A lysine on a helix, with a methionine and a phenylalanine close by, marks this site on a DUF1987 domain-containing protein from an unclassified Pseudomonas. The binder is an antibody Fv. All structures and binding outcomes described here come from calculation, not measurement.

Target sequence, possibly one domain of the protein: MENFYIEATATSPEVDFRFDQNLLAMKGESYPENAAAFYAPIVQQLREYLGSREDAQITANIALAYFNSSSTKMLFSIFDALDQAAQMGNRVEVNWYHDEEDETIFEFGEELKADFTAIIFNDHAIAS

Starting Fv: VH: EVQLVESGGGLVQPGGSLRLSCAASGFTLSDYAMHWVRQAPGQGLEWVAYIRLGESITSYADSVKGRFTISADTSKNTAYLQMNSLRAEDTAVYYCARDLLSYFKGAGFDHFGYWGQGTLVTVSS VL: DIQMTQSPSSLSASVGDRVTITCRASQSIIKALAWYQQKPGKAPKLLIYSASKLQSGVPSRFSGSRSGTDFTLTISSLQPEDFATYYCQQDGLESFIFTFGQGTKVEIK

The two are predicted to dock like this:
Amino acid sequence: MENFYIEATATSPEVDFRFDQNLLAMKGESYPENAAAFYAPIVQQLREYLGSREDAQITANIALAYFNSSSTKMLFSIFDALDQAAQMGNRVEVNWYHDEEDETIFEFGEELKADFTAIIFNDHAIAS
Amino acid sequence: EVQLVESGGGLVQPGGSLRLSCAASGFTLSDYAMHWVRQAPGQGLEWVAYIRLGESITSYADSVKGRFTISADTSKNTAYLQMNSLRAEDTAVYYCARDLLSYFKGAGFDHFGYWGQGTLVTVSS
Amino acid sequence: DIQMTQSPSSLSASVGDRVTITCRASQSIIKALAWYQQKPGKAPKLLIYSASKLQSGVPSRFSGSRSGTDFTLTISSLQPEDFATYYCQQDGLESFIFTFGQGTKVEIK
Repeated sequence: MENFYIEATATSPEVDFRFDQNLLAMKGESYPENAAAFYAPIVQQLREYLGSREDAQITANIALAYFNSSSTKMLFSIFDALDQAAQMGNRVEVNWYHDEEDETIFEFGEELKADFTAIIFNDHAIAS
Repeated sequence: EVQLVESGGGLVQPGGSLRLSCAASGFTLSDYAMHWVRQAPGQGLEWVAYIRLGESITSYADSVKGRFTISADTSKNTAYLQMNSLRAEDTAVYYCARDLLSYFKGAGFDHFGYWGQGTLVTVSS
Repeated sequence: DIQMTQSPSSLSASVGDRVTITCRASQSIIKALAWYQQKPGKAPKLLIYSASKLQSGVPSRFSGSRSGTDFTLTISSLQPEDFATYYCQQDGLESFIFTFGQGTKVEIK
């Protein structure tokens, strides 16, 4: 399937899914005007890609400087898809990046880590 | 204490309109998601509409999309359901409900923690 | 839309019985499921949220569990006040669409 790209806006992240390299990335801030419309194609593409993989080594880099309440639902859906792919025999490594002073993003990462135990979750605190 | 009080129900002819109100107290409306849920006589629960005012999100069940509009007035701490083009199958008790927890306390899921006592809408000729 | 298949639609039980009610989601909803109790003429009451978390003030005889897309509400020892109708409810996550199961009426045997 073709690689999937969405350009960042002031209110929505860059999405860069390089399926041919098993490299997934999201970067920026997430408070889109219509979270359902923004995230629906992203989650659809991700589920299709992950469902077609066995014994792959998949890396996801998540660097969201901010995200709102509706975006947390989408992050749970994304992590669930990654976790299911890991349970199906893939090696799924997730790098979670946050400002070291942003305890809210760190704490949400800890919630994801606790709920999705098949993935390899790496926390990365970045100096501001 | 959280309280939700619905009003505005009544008898209306098919094709008519009603506006339901949900007066909220004990919390700030824009800090939470609000829902309308209905129950036809002898039937189960049906979710109708959703608003998260602080994030400018609304959504609707397919059965009411295009006919119903959820809104809120922060100065009155009140949510509304504008119901147009009413049909006999819209006959139900209408509840408003608030989400239970904030984003980081409930894993970001919308579950109906607080309910009003409902207001009856009867659509009959 | 995500469909919730709730079973059974009704059951008869005696005080002291162990009662189980199930909901199956048509696709993954993670743990985004709640259970509600409704008595005639009253608004629903939240029992369980996030699949397994007990709401404040709800007796510990109520519990919830998840296995994949299958969710279970258990009443370990049925009490007279537990005769009611029970509903599951899902959060559609990215869709912002919410649905209930069709309900399970628990009646005295």

Numbering is sequential along each chain. Binder residues are labelled heavy or light, and all others belong to the target. In the starting model that lysine, Lys73, meets CDR-H3 and CDR-L3, while CDR-H2 lies near Ser69 and CDR-L1 near Phe76 and Asp80. Each mutant is made from, and compared with, the best design so far, called the reference.

## Light F96G

Light Phe96, in CDR-L3, rests against Ala35, Ala36, Ser70, Lys73 and Met74. Replacing it with glycine is predicted to impair binding. The glycine makes no lasting contact, and hydrogen bonds from heavy Glu55 to the Ser70 backbone and from light Ser28 to Asp80 also disappear. The ring probably fills a space that glycine leaves empty, and it stays.

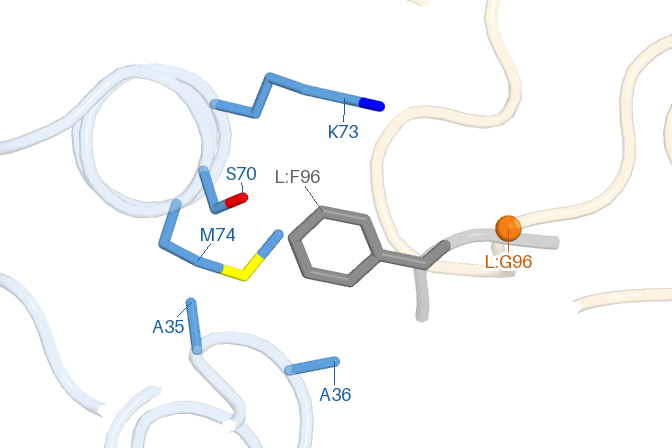
Light F96G beside Ala35, Ala36, Ser70, Lys73 and Met74, with the old residue gray, the new one orange and the target's residues blue. Dashes in these pictures mark polar contacts in a single prediction; a bond that most other predictions lack is treated as absent in the text.

## Light S28E

This substitution puts glutamate in place of light Ser28, which hydrogen-bonds from CDR-L1 to Asp80 and Gln84. The calculation disfavors it. Both bonds are lost and the glutamate finds no steady partner, plausibly because Asp80 repels a second carboxylate. Serine is retained.

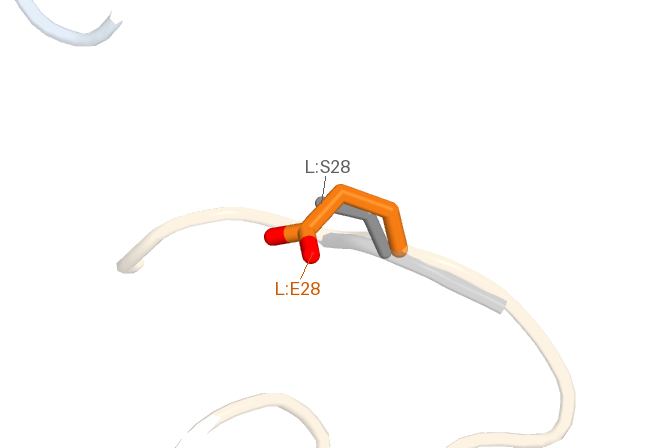
Light S28E, with the old binder superposed on the new pose and no target residue near enough to draw.

## Heavy G106P

Heavy Gly106, in CDR-H3, has no consistent contact with the target. Proline here is predicted to improve binding, and the mutant becomes the reference. Its ring lies against Phe67 and Thr104, and its backbone hydrogen-bonds to Thr72. The backbones of heavy Tyr103 and heavy Lys105 now bond to Ser69, while heavy Glu55 gives up contacts with Asn68 and Ser69. Proline likely adds nonpolar surface and also holds the loop in a shape suited to main-chain pairing.

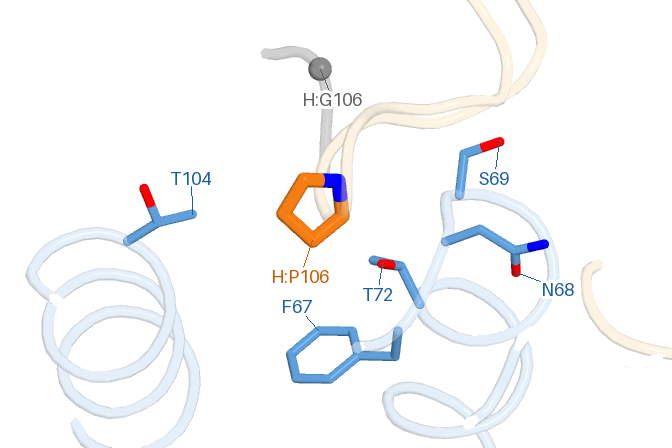
Heavy G106P with Phe67, Asn68, Ser69, Thr72 and Thr104, the old binder superposed on the new pose.

## Heavy F109L/light F98L

Two phenylalanines become leucine: heavy Phe109 in CDR-H3, which leans on Phe76, and light Phe98 in CDR-L3, which grazes Lys73. The pair is disfavored by the calculation and dropped. Heavy Leu109 still meets Phe76, but light Leu98 has no stable contact. Heavy Tyr103 loses its backbone bonds to Ser69, and heavy Glu55 shifts its bonding from Ser70 to Ser69. The smaller side chains may support the loops less well, though neither substitution can be blamed alone.

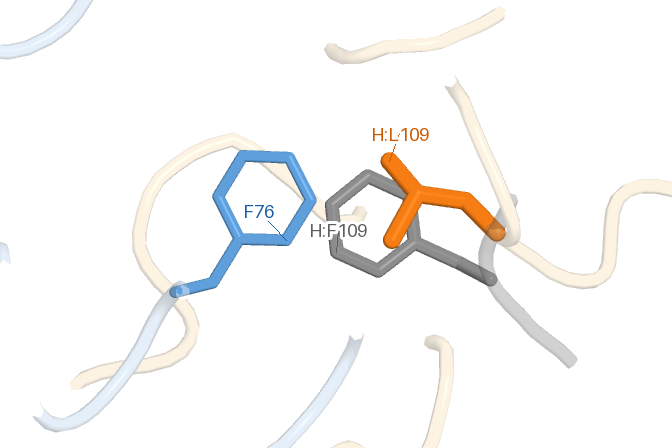
Heavy F109L next to Phe76.

## Light S28R

Light Ser28, bonded to Asp80 in the current reference, is changed to arginine. Predicted binding is essentially unchanged. The arginine forms a salt bridge with Asp80 and both touches and hydrogen-bonds to Gln84, while light Lys31 loses its packing against Glu111. A positive charge appears to suit this spot better than glutamate does, but the cost of ordering and desolvating a long side chain may cancel the gain. The reference keeps serine.

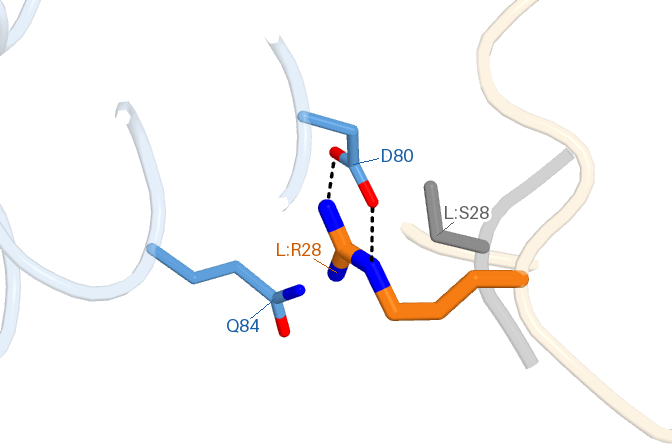
Light S28R with Asp80 and Gln84.

## Light D91F

Light Asp91, in CDR-L3, forms a salt bridge with Lys73. Phenylalanine in its place is predicted to impair binding severely. The ring only brushes the lysine, and CDR-H3 loses the main-chain pairing of heavy Tyr103 with Ser69 and the bond from heavy Pro106 to Thr72. Removing a countercharge while adding bulk probably disturbs the center of the interface. Aspartate stays.

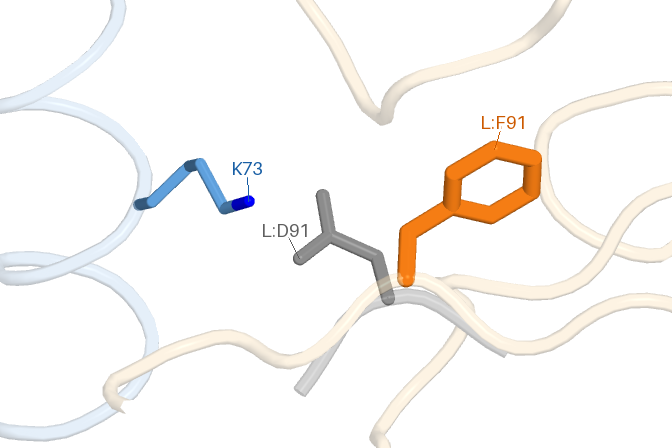
Light D91F beside Lys73.

## Heavy F104M

Methionine replaces heavy Phe104, a CDR-H3 residue now in only glancing contact with Tyr66. The calculation has no clear preference, so the reference stands. The methionine bonds to Tyr66 through its backbone, heavy Arg52 gains a bond to Ser70, and heavy Tyr103 loses one to Ser69. Neither side chain seems to contribute much here.

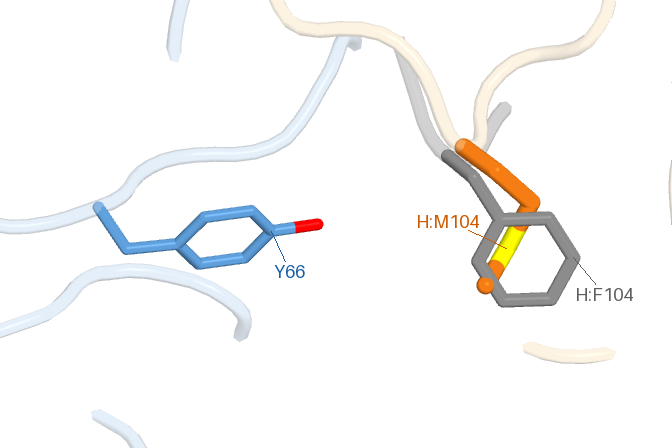
Heavy F104M near Tyr66.

## Heavy I57N

Heavy Ile57, in CDR-H2, sits against Asn34. Changing it to asparagine leaves predicted binding about the same. The new side chain skims Glu33, Asn34 and Ala36, and light Asp91 gains packing against Lys73. This fairly polar target loop apparently tolerates either residue. The substitution is not carried forward.

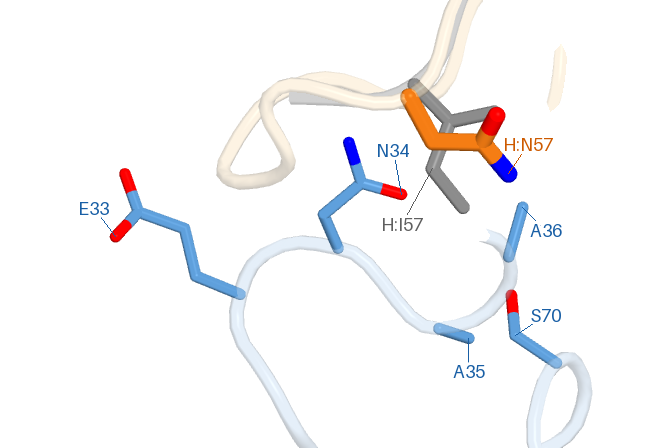
Heavy I57N with Glu33, Asn34, Ala35, Ala36 and Ser70.

## Light I30N

The same exchange is made at light Ile30 in CDR-L1, which nestles against Phe76, Asp80 and Phe116. This mutant is strongly disfavored by the calculation and discarded. Asparagine touches Phe76 and Asp115 but leaves Asp80 and Phe116. Light Ser28 also loses its bond to Asp80, and light Lys31 its packing against Phe76 and Glu111. An amide, which needs hydrogen-bond partners, is probably a poor match for two aromatic rings.

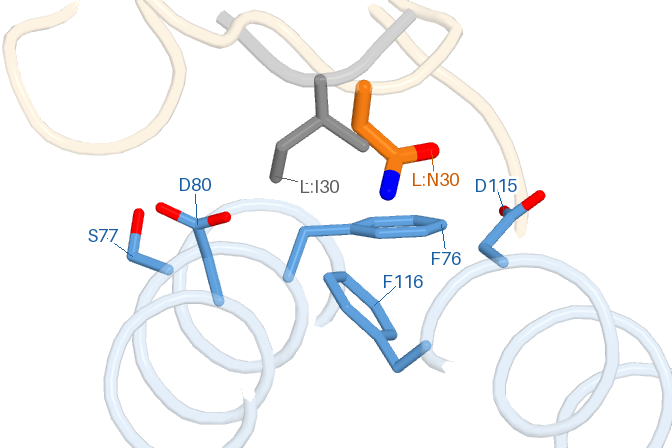
Light I30N among Phe76, Ser77, Asp80, Asp115 and Phe116.

## Heavy A107S/light E94W

Heavy Ala107 in CDR-H3, just in reach of Ser69 and Thr72, becomes serine. Light Glu94 in CDR-L3, which salt-bridges Arg47, bonds to Ser77 and contacts Met74, becomes tryptophan. Together they are predicted to impair binding greatly, and neither is kept. Heavy Ser107 reaches Phe108 and light Trp94 lies on Ala36 and Met74, but the links to Arg47 and Ser77 vanish, as does the main-chain bond from heavy Lys105 to Ser69. Losing the glutamate's polar contacts is a likely cause, although the two effects cannot be separated.

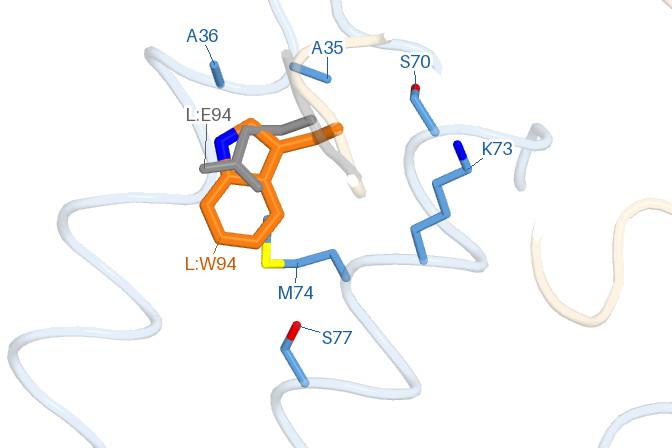
Light E94W with Ala35, Ala36, Ser70, Lys73, Met74 and Ser77, the old binder superposed on the new pose.

## Heavy D110T

Heavy Asp110 supplies the salt bridge from CDR-H3 to Lys73. The calculation disfavors threonine here, so aspartate remains. Threonine still hydrogen-bonds to the lysine, which suggests that a neutral hydroxyl cannot fully replace the negative charge.

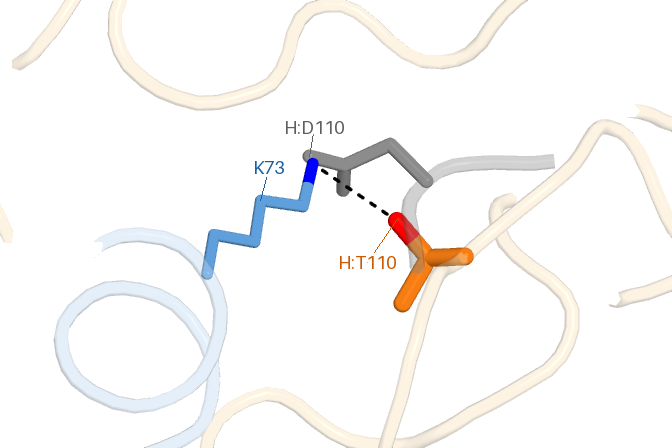
Heavy D110T beside Lys73.

## Light I30V/G92D

Light Ile30, against Phe76, Asp80 and Phe116, is shortened to valine, and light Gly92 in CDR-L3, which has no regular partner, becomes aspartate. The calculation favors this mutant, making it the reference. Valine keeps Asp80 and Phe116 but gives up Phe76, and the aspartate only just reaches Lys73. Light Glu94 gains packing against Ser77, while heavy Lys105 loses its bond to Ser69. These contacts do not readily explain the gain. Valine stays nonpolar, unlike asparagine, and extra negative charge near Lys73 may help, but neither substitution is tested alone.

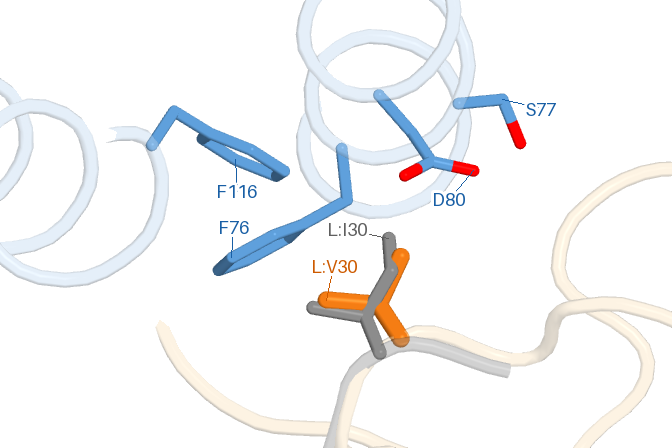
Light I30V with Phe76, Ser77, Asp80 and Phe116.

## Heavy Y103T

Heavy Tyr103, in CDR-H3, holds Ser69 through backbone hydrogen bonds. Substituting threonine is predicted to improve binding, and the change is adopted. Those bonds persist, and the new contacts appear in CDR-H2: heavy Glu55 bonds to Asn68, heavy Ser56 bonds to Glu33, and heavy Ile57 settles against Asn34. Heavy Arg52 also no longer sits close to the like-charged Lys73. The effect looks indirect, with the smaller side chain perhaps letting the neighboring loop seat better.

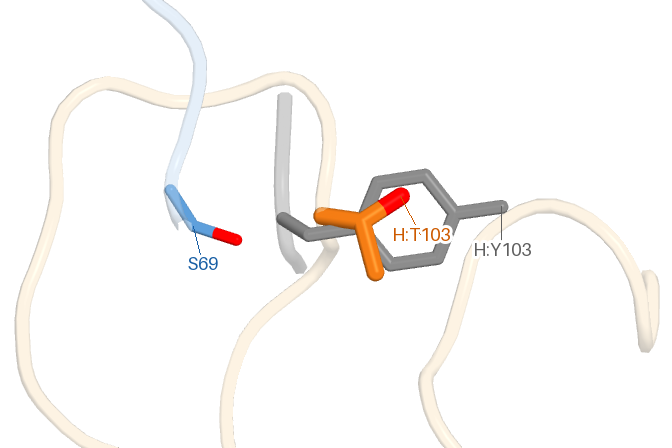
Heavy Y103T next to Ser69.

## Heavy G108P/light S28E

Proline replaces heavy Gly108 in CDR-H3, which lightly contacts Ser69, Thr72 and Lys73, and glutamate replaces light Ser28, still bonded to Asp80. The combination is predicted to impair binding sharply and is set aside. The proline meets Phe76, but the glutamate puts its charge beside Asp80, and CDR-H2 loses contacts with Glu33 and Asn34. Repulsion would fit the earlier light S28E mutant. Proline may also distort its loop, though its share is unknown.

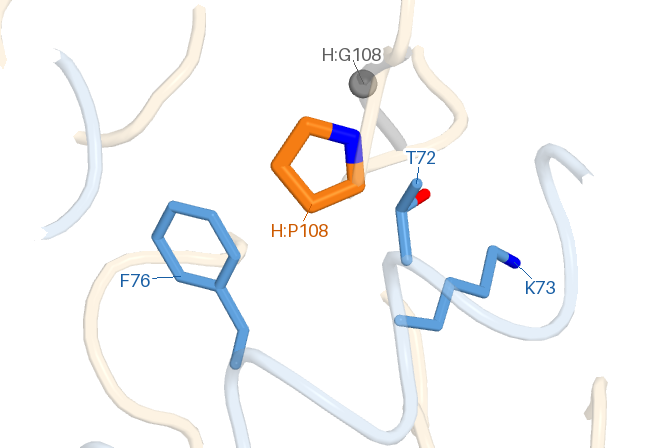
Heavy G108P with Thr72, Lys73 and Phe76.

## What this target wants

The best design carries heavy Y103T/G106P and light I30V/G92D. The calculation favors it over the start by a wide margin and models its interface with confidence.

Final Fv: VH: EVQLVESGGGLVQPGGSLRLSCAASGFTLSDYAMHWVRQAPGQGLEWVAYIRLGESITSYADSVKGRFTISADTSKNTAYLQMNSLRAEDTAVYYCARDLLSTFKPAGFDHFGYWGQGTLVTVSS VL: DIQMTQSPSSLSASVGDRVTITCRASQSIVKALAWYQQKPGKAPKLLIYSASKLQSGVPSRFSGSRSGTDFTLTISSLQPEDFATYYCQQDDLESFIFTFGQGTKVEIK

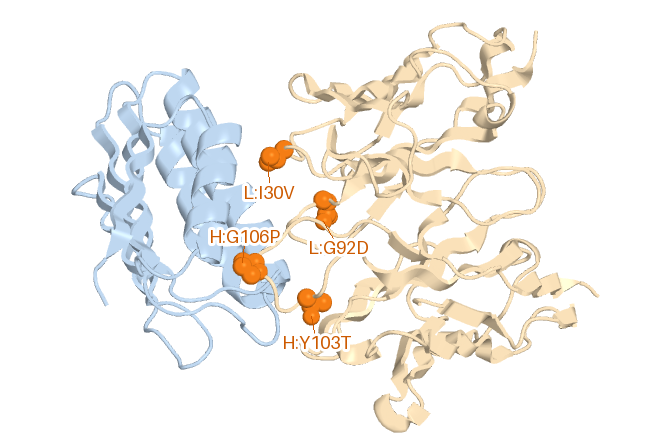
The whole final complex, with the target pale blue, the binder pale orange and side chains that differ from the start as orange spheres.

The predictions favor carboxylates around Lys73, with salt bridges from light Asp91 and heavy Asp110, and possibly help from light Asp92. Farther out, the favored design pairs light Glu94 with Arg47 and Ser77, and light Lys31 with Glu111 and Asp115.

They also favor nonpolar cover: light Phe96 over Ala36 and Met74, a branched aliphatic residue at light 30 against Phe116, and, less certainly, heavy Phe109 on Phe76. Near Ser69 and Thr72, CDR-H3 works mainly through its backbone, and the preferred loop has proline at heavy 106 and threonine at heavy 103. Heavy 57 and heavy 104 each tolerate the one alternative tried, and light 28 accepts serine or arginine.

The calculations argue against removing an acid from Lys73, placing one beside Asp80, stripping the ring from light 96 or putting an amide at light 30. Tryptophan at light 94 and proline at heavy 108 are also suspect, though each appears only in a double mutant.